# Editing a nanobody against a Geminocystaceae ATP-binding protein

A leucine on one of the target's helices stood out at this site, where the starting nanobody's framework, CDR2 and CDR3 converged. The target was an ATP-binding protein from Geminocystaceae, or possibly one domain of it.

Target sequence: MEVFKQTSFIVNSDLVCLAEVLNQYETLKIDDISRQHWLECQLALAEGFTNAVRHAHKNKPKETAIEIYISVTPTSITIKIWDSGQPFNLIAFRELMGKKQDQLNTGGRGIEIIAKIADELSYERTSDQRNCLVMKKNFASVSL

Starting nanobody: EVQLVESGGGLVQAGGSLRLSCVASGIDVEDSPLAWYRQPPGNERDWVATIIADVANYADSVKGRFTVSRDNAKNTLYLQMNSLEPEDTATYYCWDLYNKIWGQGTLVTVSS

A model of the two together, with the target as the first chain:
Amino acid sequence: MEVFKQTSFIVNSDLVCLAEVLNQYETLKIDDISRQHWLECQLALAEGFTNAVRHAHKNKPKETAIEIYISVTPTSITIKIWDSGQPFNLIAFRELMGKKQDQLNTGGRGIEIIAKIADELSYERTSDQRNCLVMKKNFASVSL
Amino acid sequence: EVQLVESGGGLVQAGGSLRLSCVASGIDVEDSPLAWYRQPPGNERDWVATIIADVANYADSVKGRFTVSRDNAKNTLYLQMNSLEPEDTATYYCWDLYNKIWGQGTLVTVSS
């Protein structure tokens, strides 16, 4: 049976909430995932949350909800972030994903950093009129 | 072009304190996700602390004793180490999470 930890929670669209978001993430750490890989995905989570606050919710009140789901297995981390931004917020994402991976700036921020970290990345409109950013990182099994 | 240079290591008595410095070039410490690691003699590198967007996390073994901070004017990351124990003896490295660049390290020896 696959070991599986997960959490789902809602925070305000306010950068002061980043500490709570990263604390929730840390509670899911398992020994199977190296600390370096864990920190890389922590960076992706921080950038994804910041994207929701600063870009998706640019003209929205701080009380606007951001929903976060995180799941961890011995070989993967999945992060989903729902924002209440307008559909047109997907345009910049689609432009970024049209670039080849090797064209991403090493000093880039936000979505560019997430794209360098994640093995799978999407940002799509959901039926409940929200946008959902999905990022997944896979790791090799050591068990043999 | 990114370079990290650690300093401030040395010999210290158990119960003592040291402050390590990591001077960066090629990046801005203010905006960079950075970490401290240590490598005890004969062992692999162990994570000590991370700072991402002003949120710091610590390994259980150092929590409450070590503190990470930044001096943006000097482009320097600090590790304040208090209540040092012989088990803290290691070479300490700073690490740039995004660029995956290590410093050269600074040796800390804690005597009993």
């Amino acid at each position: 049976m696959e070991v599986f930890k997960q959490t789902s929670f809602i925070v305000n669209s306010d950068l002061v909430c980043l500490a709570e978001v990263l604390n929730q993430y840390e509670t899911l750490k398992i020994d199977d995932i190296s600390r370096q890989h864990w920190l890389e995905c922590q960076l992706a989570l921080a950038e994804g949350f910041t994207n929701a606050v600063r870009h998706a919710h640019k003209n929205k009140p701080k009380e606007t909800a951001i929903e976060i789901y995180i799941s961890v297995t011995p070989t993967s981390i999945t992060i989903k972030i729902w924002d209440s931004g307008q559909p047109f917020n997907l345009i910049a994402f689609r432009e970024l994903m049209g670039k080849k991976q090797d064209q991403l700036n090493t000093g880039g921020r936000g979505i560019e950093i997430i794209a360098k970290i994640a093995d799978e990345l999407s940002y799509e409109r959901t039926s409940d009129q929200r946008n959902c950013l999905v990022m997944k990182k896979n790791f090799a099994s050591v068990s043999l | 072009e990114v370079q990290l240079v650690e300093s401030g290591g040395g010999l210290v008595q158990a119960g003592g304190s040291l402050r390590l410095s990591c001077v960066a070039s090629g990046i801005d410490v203010e905006d960079s996700p950075l970490a401290w690691y240590r490598q005890p003699p004969g062992n692999e590198r162990d994570w000590v602390a991370t700072i991402i967007a002003d949120v710091a996390n610590y390994a259980d073994s150092v929590k409450g004793r070590f503190t990470v901070s930044r001096d943006n004017a000097k482009n320097t990351l600090y590790l304040q180490m208090n209540s040092l124990e012989p088990e803290d003896t290691a070479t300490y490295y700073c690490w740039d999470l995004y660029n995956k660049i290590w410093g050269q390290g600074t040796l800390v020896t804690v005597s009993s």

That leucine, target Leu39, lay against binder Trp47, Thr50 and Leu97, while binder Lys100 formed a salt bridge with neighbouring target Glu40. Residues are numbered sequentially along each chain, without an antibody scheme. All structures and binding outcomes here were computational predictions, and none was measured.

## 1. Candidate P33K/N57S

P33K/N57S came out far behind the starting design in the prediction. CDR1 Pro33 had rested on target Leu43, and CDR2 Asn57 had hydrogen-bonded to target Gln42. Lysine may have suited the nonpolar leucine poorly, but no reliable pose emerged to show it.

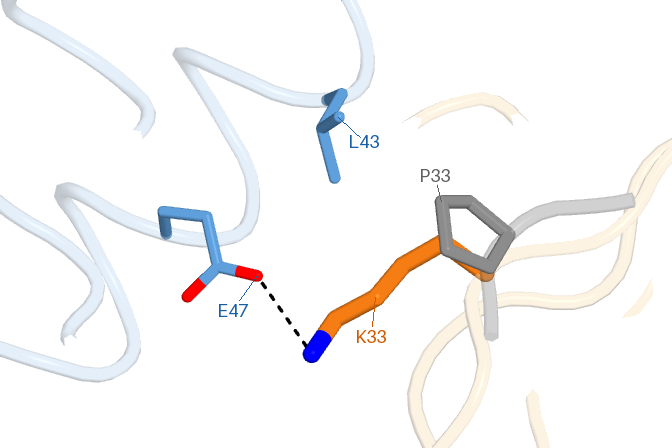
P33K beside target Leu43 and Glu47, with the old side chain gray, the new one orange and target residues blue. The close-ups each come from a single predicted structure, whose polar contacts are dashed; some don't hold up in repeat predictions, and the text doesn't count them.

## 2. Candidate L97I/Y98I

With L97I/Y98I, the modelled interaction got stronger, and this candidate became the current lead. In CDR3, Ile97 kept target Leu39 and added Glu40. Tyr98 had touched target Ile113 and hydrogen-bonded to Lys116, whereas Ile98 lay against Leu43 and Thr106. Binder Trp95 also reached target Leu39. The branched side chains may have seated the loop more snugly, though neither edit was tested alone.

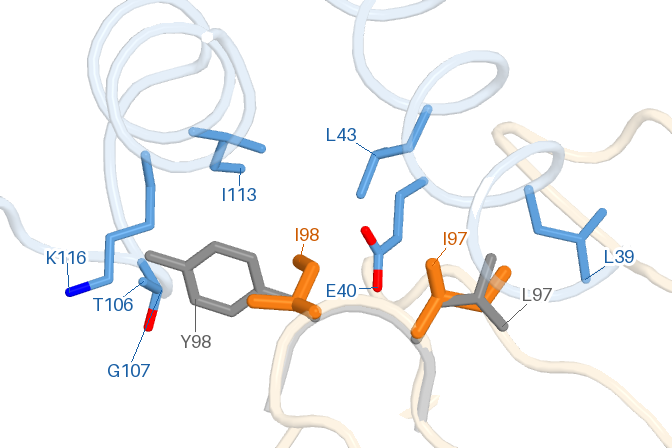
L97I/Y98I with target Leu39, Glu40, Leu43, Thr106, Ile113 and Lys116.

## 3. Candidate I97F

I97F made the modelled interaction much weaker than the current lead's. Ile97 had fitted against target Leu39 and Glu40, while the variant could not be placed with confidence. An aromatic ring was perhaps too bulky there.

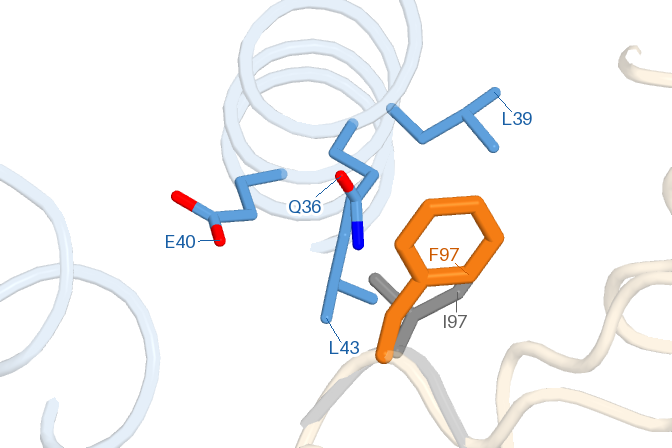
I97F laid onto the earlier pose, near target Gln36, Leu39, Glu40 and Leu43.

## 4. Candidate A35G/V55I

The prediction put A35G/V55I far behind. Glycine lost CDR1 Ala35's faint contact with target Leu39. CDR2 Val55 had nestled against target Leu18, Ala19 and Leu22, but Ile55 only grazed Leu15 and Leu18. Binder Asn57 lost its hydrogen bond, although Trp47 gained target Leu39. A looser backbone, extra bulk or both may have unsettled the fit.

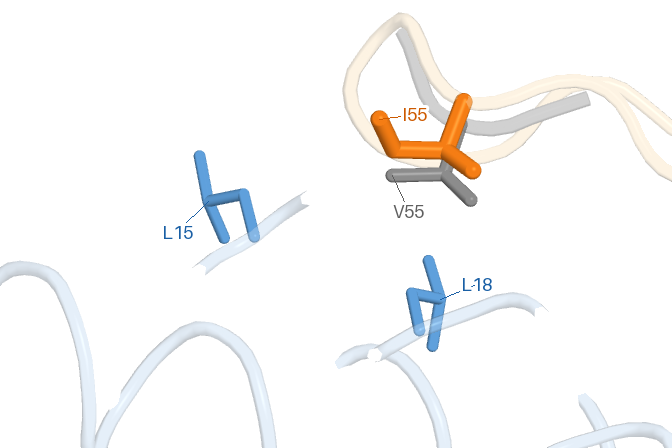
V55I near target Leu15 and Leu18, with the old binder laid onto the new pose.

## 5. Candidate I97Q/N99L

I97Q/N99L fell far behind in the prediction. Polar glutamine replaced the isoleucine against target Leu39 and Glu40, while CDR3 Asn99 had only brushed target Thr106. Lost hydrophobic packing was a plausible cause, but there was no dependable pose to inspect.

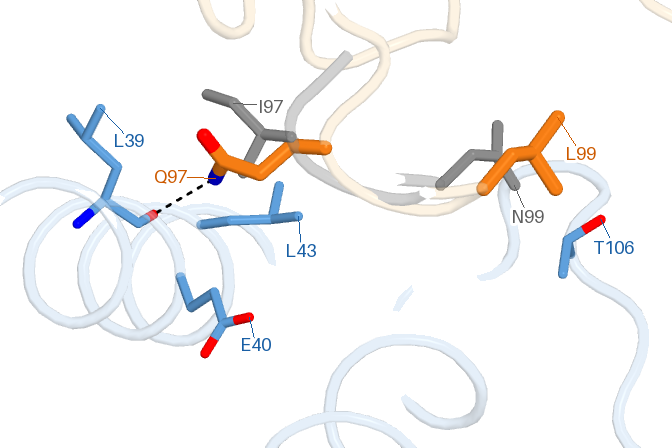
I97Q/N99L with target Leu39, Glu40, Leu43 and Thr106.

## 6. Candidate V55I

V55I alone weakened the modelled interaction. Like valine, isoleucine covered target Leu18, Ala19 and Leu22, yet binder Asn57 lost its bond to target Gln42 and binder Ile98 left target Thr106. The extra carbon may have nudged the rest of the interface.

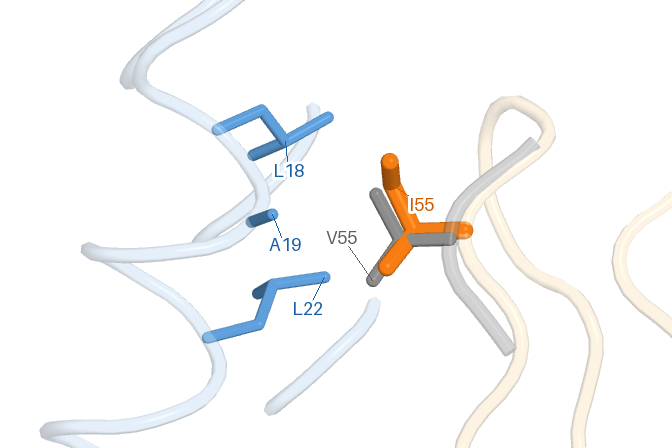
V55I against target Leu18, Ala19 and Leu22.

## 7. Candidate W95V/K100R

Under W95V/K100R, the modelled interaction got much weaker. Arg100 preserved CDR3's salt bridge to target Glu40, but Val95 made no stable contact where tryptophan had spanned target Gln36 and Leu39. Losing the broad ring seemed the likelier cause, although the edits were not separated.

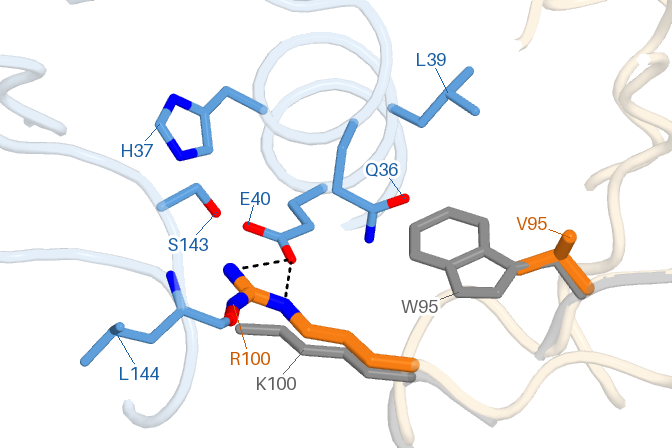
W95V/K100R with target Gln36, His37, Leu39 and Glu40.

## 8. Candidate T50L/N99P

T50L/N99P trailed the current lead by a wide margin in the prediction. Binder Thr50, in CDR2, had sat on target Leu39, whereas Leu50 met Leu18 in a shifted pose. Pro99 lost asparagine's light touch on target Thr106, and contacts elsewhere with target Arg35, Gln42 and Leu22 fell away. Either leucine's size or proline's backbone constraint could have moved the binder.

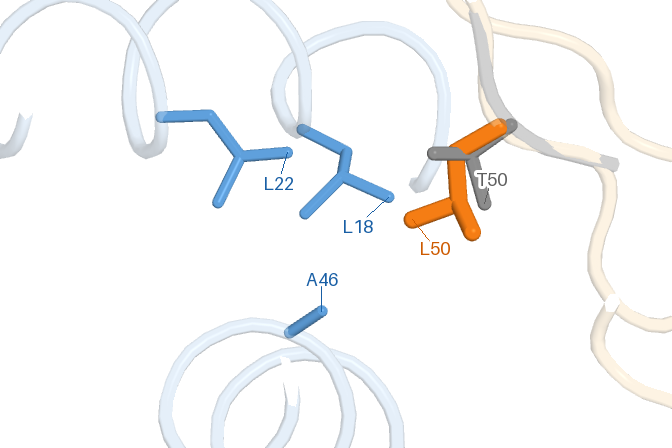
T50L near target Leu18, Leu22 and Ala46, with the old binder laid onto the new pose.

## 9. Candidate T50L/I98L

For T50L/I98L, the modelled interaction was far weaker. The pose shifted again: binder position 50 left target Leu39 and merely skimmed Leu22, while position 98 traded target Leu43 and Thr106 for Ile113 and Lys116. Binder Ile52 lost target Gln42 and Leu43, and new CDR2 contacts with target Leu15, Leu18 and Arg54 apparently did not compensate. Both shifted candidates shared T50L, which implicated it without isolating it.

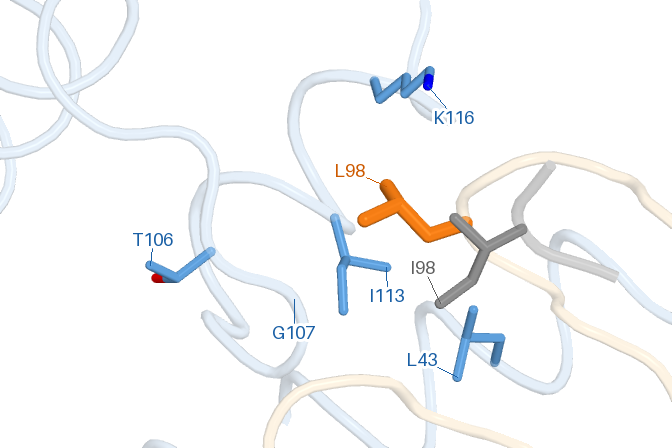
I98L with target Leu43, Thr106, Ile113 and Lys116.

## 10. Candidate N57E/I97G

N57E/I97G landed far behind in the prediction, without a trustworthy pose. Glycine removed the side chain that had met target Leu39 and Glu40, and glutamate introduced a charge where asparagine had bonded to target Gln42. Either could have mattered.

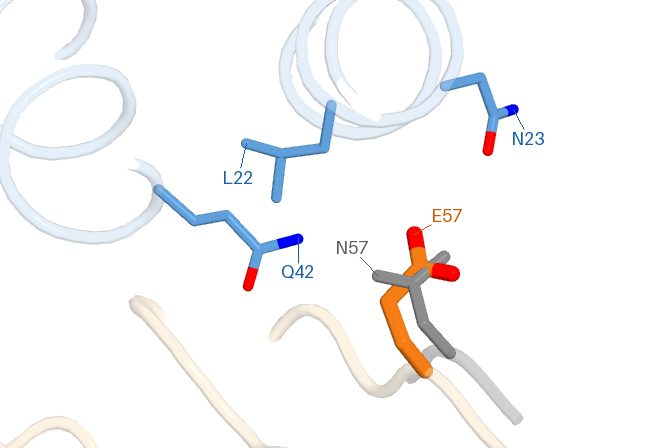
N57E near target Leu22, Asn23 and Gln42.

## 11. Candidate P33I/I98F

P33I/I98F greatly weakened the modelled interaction. Ile33 retained target Leu43, while Phe98 moved from target Leu43 and Thr106 to Ile113 and Lys116. Binder Trp95 gained a hydrogen bond to target Gln36 but lost Leu39, and binder Asn57's bond disappeared. The larger side chains may have lifted CDR3 off the helix.

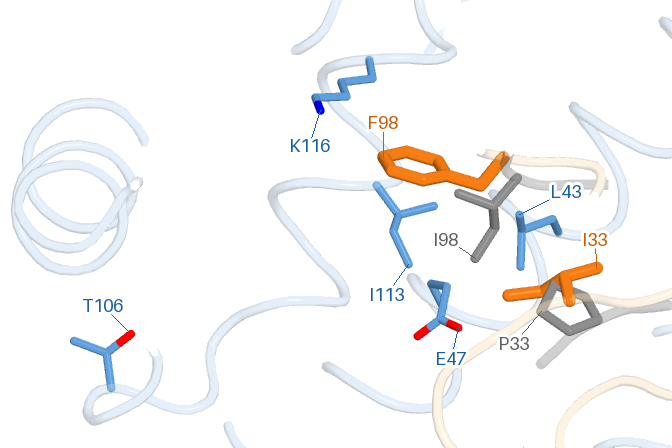
P33I/I98F with target Leu43, Glu47, Thr106, Ile113 and Lys116.

## 12. Candidate A35V/I97T

In the prediction, A35V/I97T came out far behind. Val35 pressed on target Leu39, which alanine had only grazed, and binder Asp31 reached target Arg109. However, Thr97 kept only target Glu40, and binder Trp95 also lost Leu39. Smaller, more polar threonine probably covered that leucine poorly, though valine may have contributed.

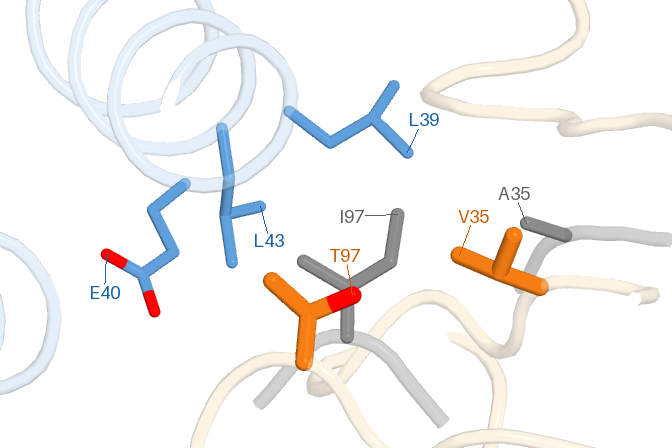
A35V/I97T with target Leu39, Glu40 and Leu43.

## 13. Candidate V55H/I98V

V55H/I98V gave a weaker modelled interaction. His55 held target Leu18 and Ala19 but lost Leu22. Val98 scarcely reached target Leu43 and Lys116, where isoleucine had rested on Leu43 and Thr106, and binder Asn57's hydrogen bond went too. Both edits plausibly thinned the hydrophobic packing.

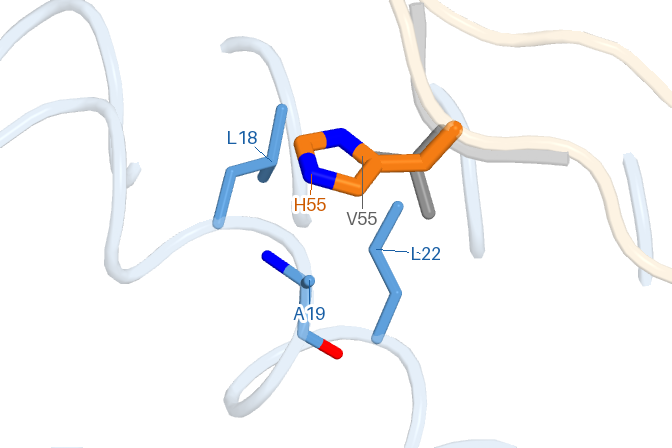
V55H against target Leu18, Ala19 and Leu22.

## 14. Candidate P33S/A53Y

P33S/A53Y came out ahead in the prediction, and both edits joined the current lead. Ser33 kept proline's contact with target Leu43. In CDR2, Ala53 had hardly reached target Leu18, but Tyr53 lay across target Leu18, Ala46, Glu47 and Thr50 and hydrogen-bonded to Glu47. A ring with a polar tip likely suited this mixed surface, though it was not tested alone. Binder Ile98 lost target Thr106 and binder Asn57 lost its bond to target Gln42, suggesting that neither contact was essential.

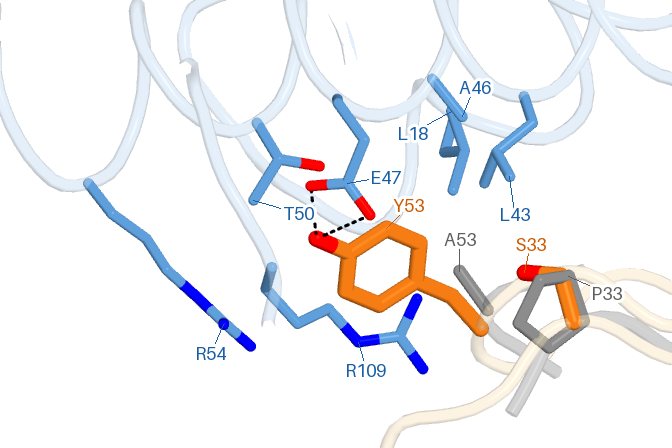
P33S/A53Y with target Leu18, Leu43, Ala46, Glu47 and Thr50.

## 15. Candidate Y53D/N57T

With Y53D/N57T, the modelled interaction got weaker. Asp53 retained only target Leu18 and placed a negative charge near target Glu47. Thr57, like asparagine, just brushed target Gln42. Lost ring packing and charge repulsion offered the likeliest explanation.

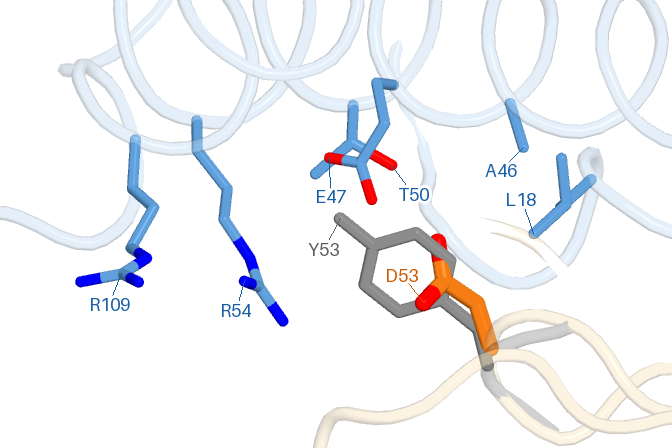
Y53D near target Leu18, Ala46, Glu47 and Thr50.

## 16. Candidate I98L

I98L by itself strengthened the modelled interaction and was kept. In the current lead, Ile98 had touched target Leu43 and Ile113. Leu98 instead settled against target Ile113, Lys116 and Ile117, and binder Ile52 gained target Leu22. Branching farther from the backbone may have fitted this helical patch better. The result also cast more suspicion on T50L in candidate 9, although the backgrounds differed.

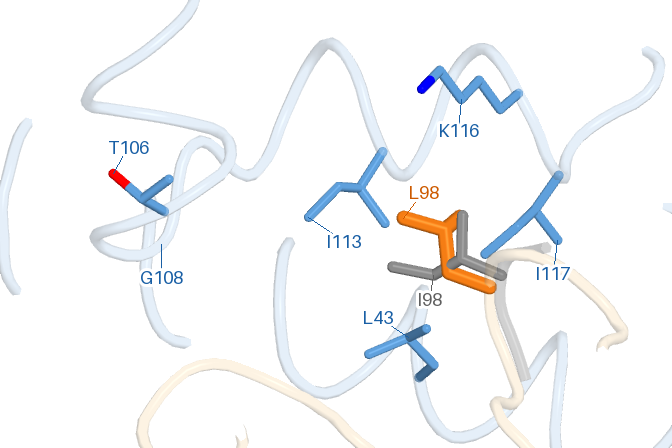
I98L with target Leu43, Ile113, Lys116 and Ile117.

## The final design and what the target wants

Candidate 16 was the best overall. It carried P33S/A53Y/L97I/Y98L and came out far ahead of the start, with a confidently predicted interface.

Final nanobody: EVQLVESGGGLVQAGGSLRLSCVASGIDVEDSSLAWYRQPPGNERDWVATIIYDVANYADSVKGRFTVSRDNAKNTLYLQMNSLEPEDTATYYCWDILNKIWGQGTLVTVSS

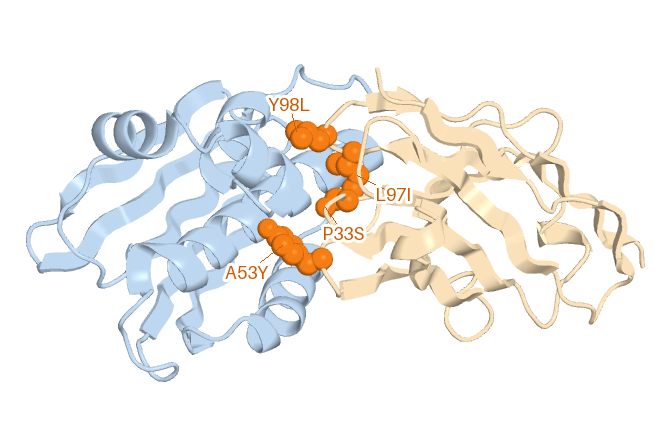
The final complex, with the target pale blue, the binder pale orange and side chains that differ from the start as orange spheres.

The predictions favored closely fitted hydrophobic cover over target Leu39 and Leu43: a broad ring at binder 95, isoleucine at 97 and a compact threonine at 50, supported by Ser33, Ile52 and framework Tyr37. Around that core, they favored binder Val55 on target Leu18, Ala19 and Leu22, and binder Leu98 on target Ile113, Lys116 and Ile117. The target's acidic residues were met by a hydrogen bond from binder Tyr53 to Glu47 and a salt bridge from binder Lys100 to Glu40.

The predictions disfavored designs with larger side chains at binder 50 or 55, a small one at 95, a negative charge at 53, or an aromatic residue, a polar residue or glycine at 97. Of these cautions, only V55I and I97F were tested singly, and the rest were inferred from paired edits.